Engineer: A phenylalanine on a helix, with acidic residues nearby, marks the site on our target, a DUF967 domain protein from Aureobasidium.

The target sequence is: MTDSTYPLTNPPTDLSAISQIDTSILFPTFTVPDAWELGCLLRSRLSTFPSPTVISITLANGTPLFYTAVHPGITPDNSHWVARKSATVLRFGTSTWYMHNKFQGDEKAFAEKYCLQEKAKEYAIHGGGFPVRVKGVEGVVAVIVVSGLKQQQDHQIIVQTCRDFLDGVGEGDEKRKED

The starting nanobody is: EVQLLESGGGEVQPGGSLRLSCAASGFIFSIYAMSWYRQAPGKQREWVSTILVSGLTYYAESVKGRFTISRDNAKNTLYLQMSSLRAEDTAVYYCAALGGVSPSRARGGSSGPKYWGQGTLVTVKP

The predicted pose of the binder on its target:
């Protein structure tokens, strides 16, 4: 019997709603152990899907904290998608799902607005790139990328996983004191 | 239907060892952080140990160095190896499923996990 897939809801497409959700995901800290556990949680959830996927968590300065393939069938093309999604997050400070909906998926309009020209190939406006922000820090601290599902799923698995990670499923707000 | 079924409890002399098992079904075991709790007669349930999805482990101070939590995702089973048992370890031991939690939130609080087992009694004779 095939195991159940991890349930994903559909992400919103309204820019205000996307922004409210994205900005609500704020880490109190983002350490190497945090990145490891978050990456492993993503990997465990992604393993319930049949599609091959890639997970990347990198600091804004490019330092890799977590990188893995999930299921056989990953190719070097996946790493190119990771790099393109990361570049968008780092330059614009938003999720790639936000940028996708800002331009209705029109990569040409995206490239024209920012005068990217031949550099447009260095970016992606496909869901699955997400900024890590830490309380008290102005900029993007790290980038989470998932690549290999449908783009809305690549985005949503990051959102749902980060929310569970921060909220402590089954613990609620009572854990916010010490633990 | 979610089920967590503990086994391996029993009577043991001080200094002895027991291995508890918890068979899980009805949910995707591998994506849950898992814990052991215990409840002595007349006392509140207390946290014993947690193993995260990543495999990182945490222990209550009272059991650190004596108990080892582990899991086998292929068998959907959580374990607690208990050694150097003492009279104060006498309790009903419960398997619990928490879901995804960060390392800073891995130590058990009074808030309940999402799913609980039925418990298995461990008695350490005086």
């Amino acid at each position: 019997m095939t195991d159940s897939t991890y349930p994903l809801t559909n992400p919103p497409t309204d820019l205000s709603a996307i922004s409210q959700i994205d900005t609500s995901i704020l880490f109190p800290t983002f350490t190497v152990p945090d990145a490891w556990e978050l990456g492993c949680l993503l990997r465990s959830r992604l393993s319930t899907f049949p599609s091959p996927t890639v997970i990347s968590i990198t600091l804004a300065n490019g330092t890799p904290l977590f990188y893995t393939a999930v299921h056989p069938g990953i190719t070097p093309d996946n790493s190119h998608w990771v790099a393109r999604k990361s570049a968008t997050v780092l330059r614009f400070g938003t999720s790639t799902w936000y940028m996708h909906n800002k331009f209705q998926g029109d990569e040409k309009a995206f490239a024209e607005k920012y005068c990217l020209q031949e550099k447009a190939k260095e970016y992606a406006i496909h869901g699955g790139g997400f900024p890590v922000r830490v309380k008290g820090v102005e900029g993007v601290v790290a980038v989470i990328v998932v690549s290999g599902l449908k783009q809305q799923q690549d985005h949503q698995i990051i959102v749902q996983t980060c929310r569970d990670f921060l909220d402590g499923v089954g613990e609620g707000d009572e854990k916010r004191k010490e633990d | 239907e979610v089920q967590l079924l503990e086994s391996g409890g029993g009577e043991v002399q001080p200094g002895g060892s027991l291995r508890l098992s918890c068979a899980a079904s009805g949910f995707i075991f591998s994506i849950y952080a898992m814990s052991w709790y215990r409840q002595a007669p007349g006392k509140q349930r207390e946290w014993v140990s947690t193993i995260l999805v990543s495999g990182l482990t945490y222990y209550a101070e009272s059991v650190k160095g004596r108990f080892t939590i582990s899991r086998d995702n292929a068998k959907n089973t959580l374990y607690l190896q208990m050694s150097s048992l003492r009279a104060e370890d006498t309790a009903v031991y419960y398997c619990a499923a928490l879901g995804g939690v960060s390392p800073s939130r891995a130590r058990g609080g009074s808030s309940g996990p999402k799913y609980w087992g039925q418990g298995t009694l461990v008695t350490v004779k005086p």

Analyst: Every structure and outcome here is computed rather than measured, each effect reflecting how a prediction model rates the interface. Numbering runs sequentially along each chain, following no antibody scheme.

Engineer: What does changing the binder's Gly100 to Glu do in CDR3?

Analyst: The start has no reliable pose, so the glycine's contacts are unknown. The mutant ranks worse, and the start remains the current lead. The new pose is also uncertain, so contacts cannot explain the result.

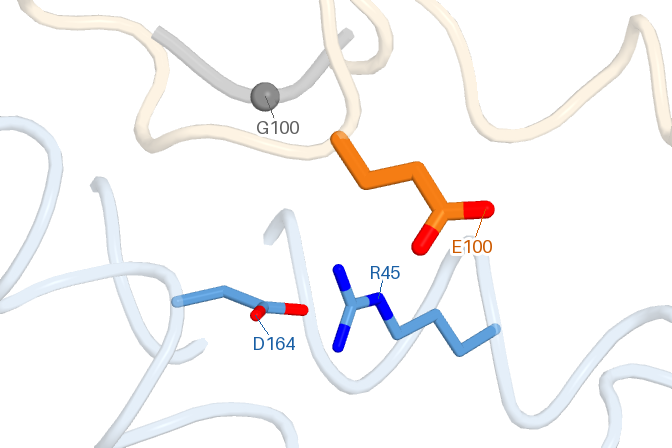
Gly100 to Glu near target Arg45 and Asp164, with the old binder overlaid on the new pose, the old residue gray, the new orange and the target blue. Only one of the repeated predictions is pictured each time, with dashes for its possible hydrogen bonds; the text goes by what most predictions agree on, which may be fewer bonds.

Engineer: And Leu52 to His, in CDR2?

Analyst: Leu52 has no assignable partners in the start. The predicted effect is negative, so leucine stays. With the binder still unsettled, no structural reason emerges.

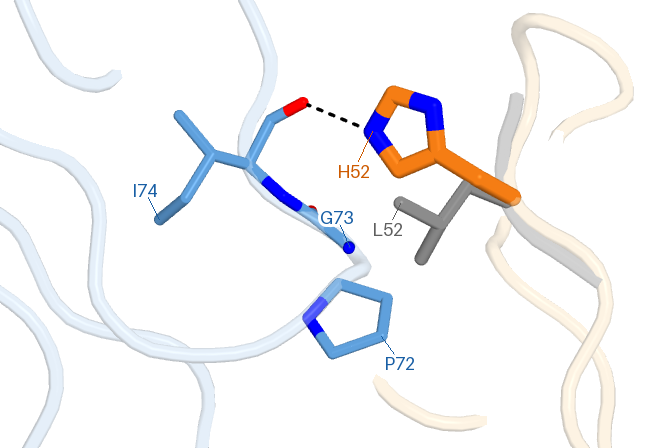
Leu52 to His near target Pro72, Gly73 and Ile74, with the old binder overlaid on the new pose.

Engineer: How about Ser102 to Ile, in CDR3?

Analyst: The serine's contacts are likewise unknown. This mutant is predicted to bind more weakly and is dropped. It trades a hydroxyl for hydrophobic bulk, but its placement is too doubtful to say why that hurts.

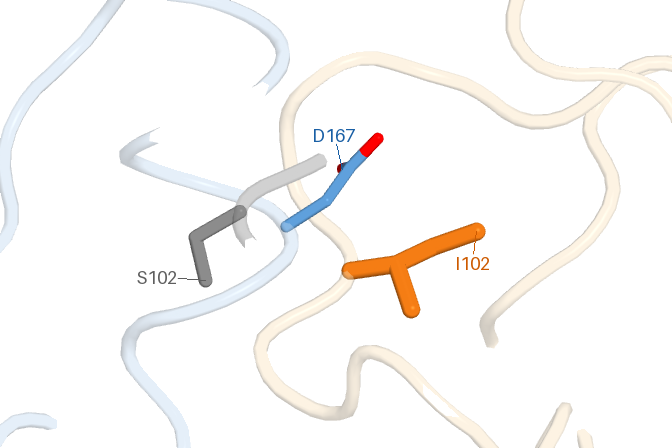
Ser102 to Ile near target Asp167, with the old binder overlaid on the new pose.

Engineer: What about Gly112 to Thr, further along CDR3?

Analyst: What Gly112 touches is unclear. The mutant ranks better and becomes the current lead. Thr112 makes no consistent contact with the target, so the benefit may come from restraining a flexible loop.

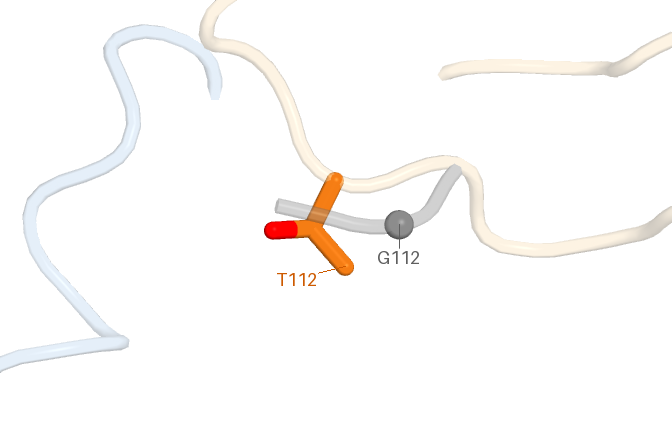
Gly112 to Thr, with the old binder overlaid on the new pose and no target residue close enough to draw.

Engineer: How does Gly99 to Arg fare in the same loop?

Analyst: Gly99 has no regular partner on the target. The predicted effect is positive, and the edit is kept. Arg99 hydrogen-bonds through its backbone to target Arg45 and rests against target Asp164, whose negative charge probably suits it.

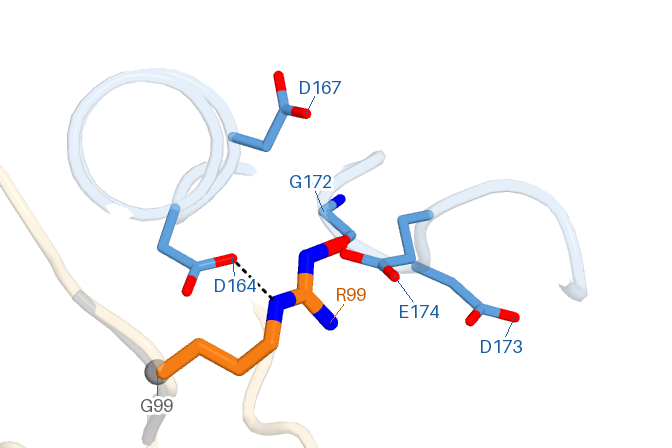
Gly99 to Arg, with target Asp164, Asp167, Asp173 and Glu174.

Engineer: What happens with Pro103 to His, also in CDR3?

Analyst: Pro103 nestles among target Pro33, Asp34, Glu37 and Phe165. The mutant ranks far worse, so proline stays. The binder loses its defined pose, perhaps because histidine fits that spot poorly and frees a backbone that proline constrains.

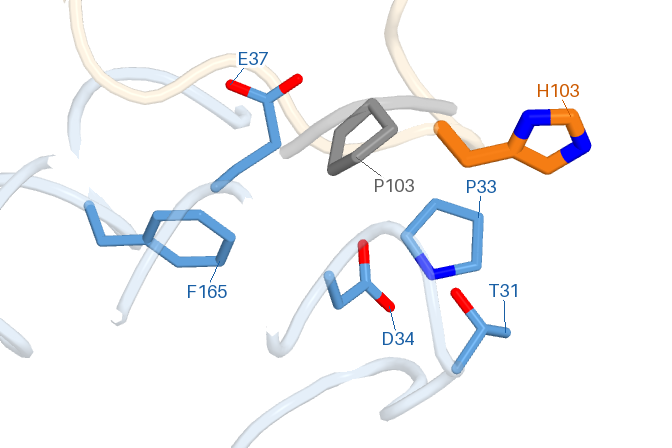
Pro103 to His, with target Thr31, Pro33, Asp34, Glu37 and Phe165.

Engineer: And Arg99 to Glu?

Analyst: Arg99 has its backbone bond to target Arg45 and lies against Asp164. The mutant is predicted to bind far more weakly and is set aside. No dependable pose remains, plausibly because glutamate repels the target's Asp164.

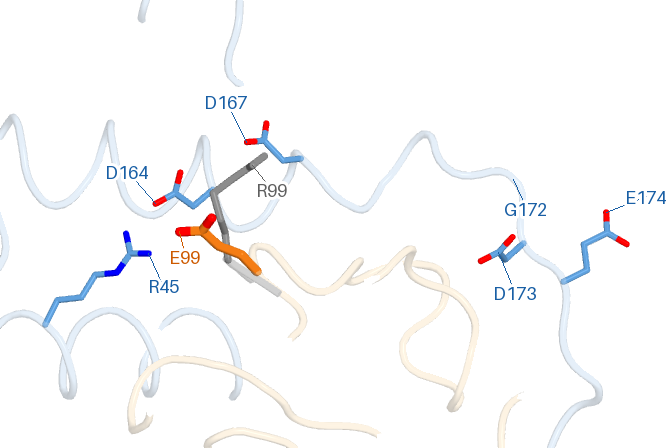
Arg99 to Glu, with target Arg45, Asp164 and Asp167.

Engineer: What does Pro103 to Met do?

Analyst: The proline sits between target Phe165 and the helix carrying Pro33, Asp34 and Glu37. The predicted effect is strongly negative, and the current lead stands. Placement becomes uncertain, suggesting that a flexible hydrophobic chain cannot replace the compact ring.

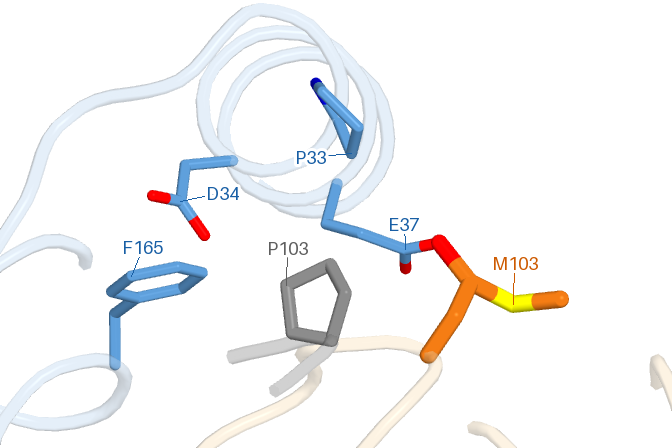
Pro103 to Met, with target Pro33, Asp34, Glu37 and Phe165.

Engineer: How about Thr112 to Ala?

Analyst: In the current lead, Thr112 hydrogen-bonds to the backbone of target Gly170. The mutant ranks about the same, so threonine is retained. Ala112 has no persistent contact, which implies that this bond matters little and either small side chain may steady the loop.

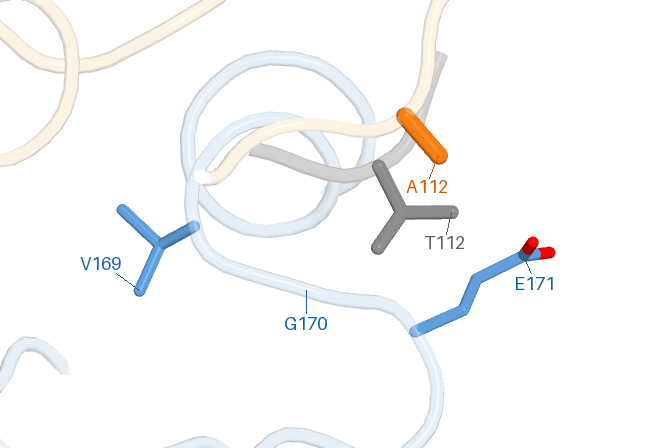
Thr112 to Ala, with target Val169, Gly170 and Glu171.

Engineer: And next door, Ser111 to Gly?

Analyst: Ser111 only grazes target Gly168 and Val169. This mutant is predicted to bind far more tightly and becomes the current lead. Gly111 merely brushes target Asp167, but contacts appear elsewhere. Binder Arg105 forms a salt bridge with Asp167, the backbone of binder Thr112 hydrogen-bonds to that same aspartate, and binder Ser54 meets target Trp36. Glycine probably lets the loop bend into a shape that brings these partners together.

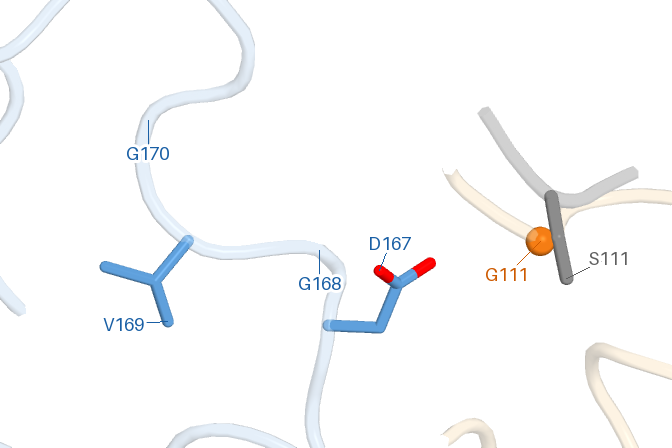
Ser111 to Gly, with target Asp167, Gly168, Val169 and Gly170.

Engineer: Back in CDR2, what about Leu52 to Tyr?

Analyst: Leu52 now leans on target Glu37. Tyrosine ranks far worse and is not kept. The binder can no longer be placed reliably. Since histidine also does poorly here, an aromatic ring may fit less well than leucine's branched chain.

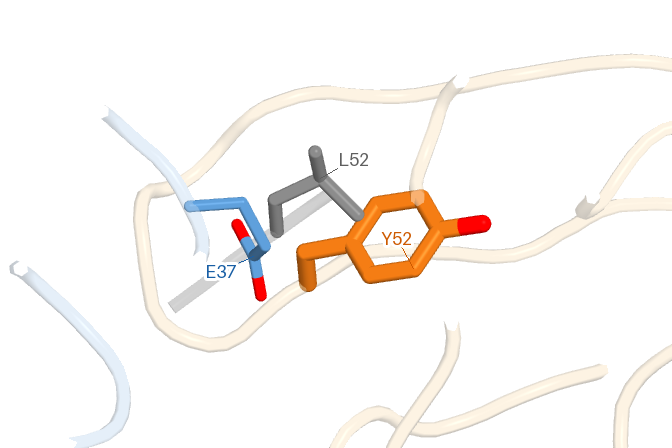
Leu52 to Tyr, with target Glu37.

Engineer: What comes of Thr112 to Tyr?

Analyst: Thr112 now hydrogen-bonds to target Asp167 through both backbone and side chain. The predicted effect is large and negative, so threonine stays. Tyr112 finds no stable partner, the pose shifts, and binder Arg105 loses its salt bridge to Asp167. The ring is probably too bulky for this arrangement.

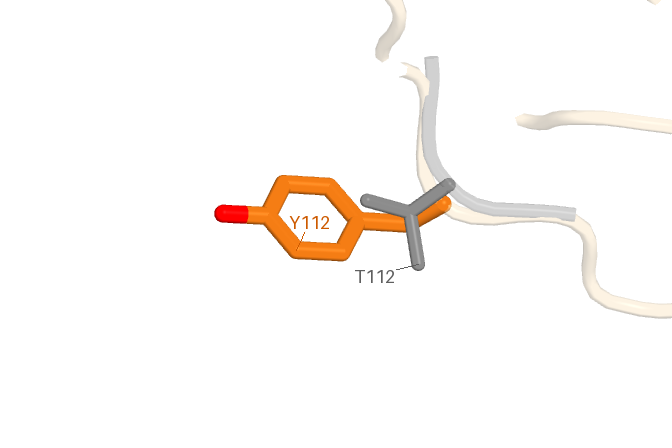
Thr112 to Tyr, with the old binder overlaid on the new pose and no target residue near enough to show.

Engineer: And Ser102 to Thr?

Analyst: Ser102 lies against target Phe165, and their backbones share a hydrogen bond. Predicted binding is essentially unchanged, and the current lead keeps serine. Thr102 still contacts Phe165, but without that bond. Binder Ser54 also loses its packing against target Glu37, and binder Thr112 its backbone bond to Asp167. The contacts do not explain why these losses cost so little.

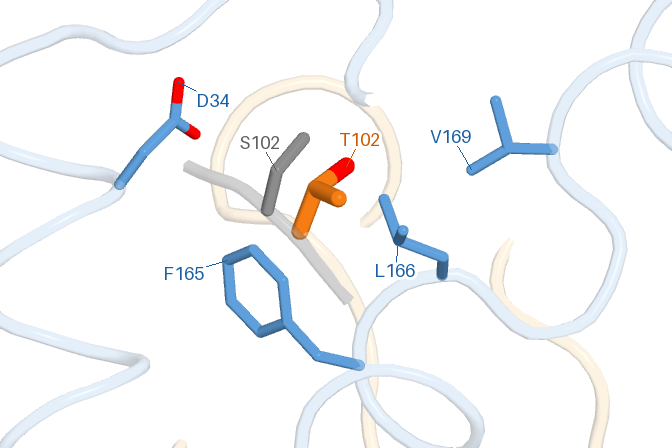
Ser102 to Thr, with target Asp34, Phe165, Leu166 and Val169.

Engineer: How does Gly100 to Arg fare?

Analyst: Gly100 makes only glancing contact with target Leu41, Asp164, Phe165 and Asp167. The mutant ranks far worse, so glycine remains. No trustworthy pose emerges. Because glutamate also loses here, limited space or backbone geometry is a likelier cause than charge.

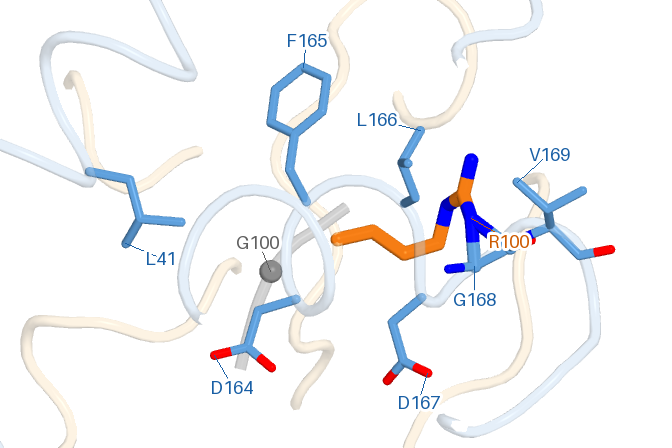
Gly100 to Arg, with target Leu41, Asp164, Phe165 and Asp167.

Engineer: What about Pro103 to Ala?

Analyst: Pro103 still fits against target Pro33, Asp34, Glu37 and Phe165. With alanine, the nanobody is predicted to bind far more weakly, and the edit is dropped. The pose is again unresolved. A small replacement fares poorly just as the larger ones do, which points to proline's own shape and rigidity.

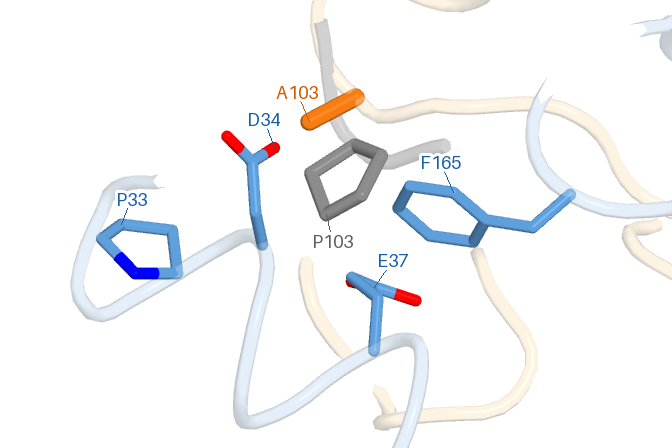
Pro103 to Ala, with target Pro33, Asp34, Glu37 and Phe165.

Engineer: Which design ranks best overall?

Analyst: The one combining Gly112 to Thr, Gly99 to Arg and Ser111 to Gly. It ranks far better than the start, and its interface is predicted with confidence.

Its sequence is: EVQLLESGGGEVQPGGSLRLSCAASGFIFSIYAMSWYRQAPGKQREWVSTILVSGLTYYAESVKGRFTISRDNAKNTLYLQMSSLRAEDTAVYYCAALRGVSPSRARGGSGTPKYWGQGTLVTVKP

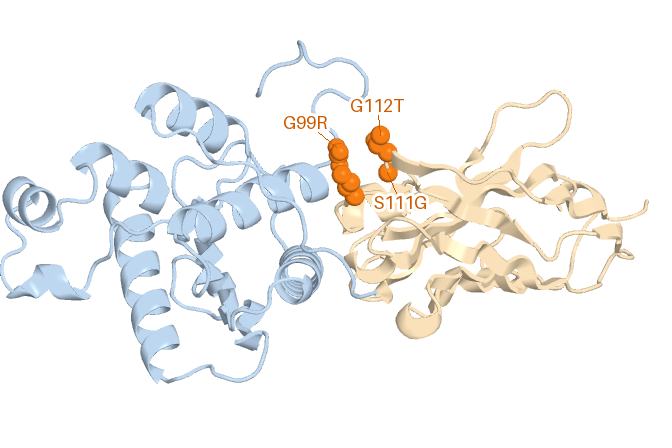
The whole final complex, with the target pale blue, the binder pale orange and the side chains that differ from the start as orange spheres.

Engineer: So what does this target want from a binder?

Analyst: The predictions favor a CDR3 that pairs positive charges with the target's aspartates: in the best design, Arg99 forms a salt bridge with Asp164, and Arg105 with Asp167. The loop also holds target Phe165 with Pro103 and a small hydroxyl-bearing residue at 102. Glycine is preferred at binder positions 100 and 111, and a small side chain such as threonine at 112.

In CDR2, Leu52, Val53 and Ser54 cover the target helix around Glu37. In CDR1, Ile28 meets target Thr48, while Ile31 meets target Tyr6, Ser44 and Arg45. Of these binder positions only 52 is varied, so the roles of the others, like that of Arg105, rest on modelled contacts.

The predictions argue against replacing Pro103, and against putting an acid at 99, either charge at 100, isoleucine at 102, or an aromatic ring at 52 or 112.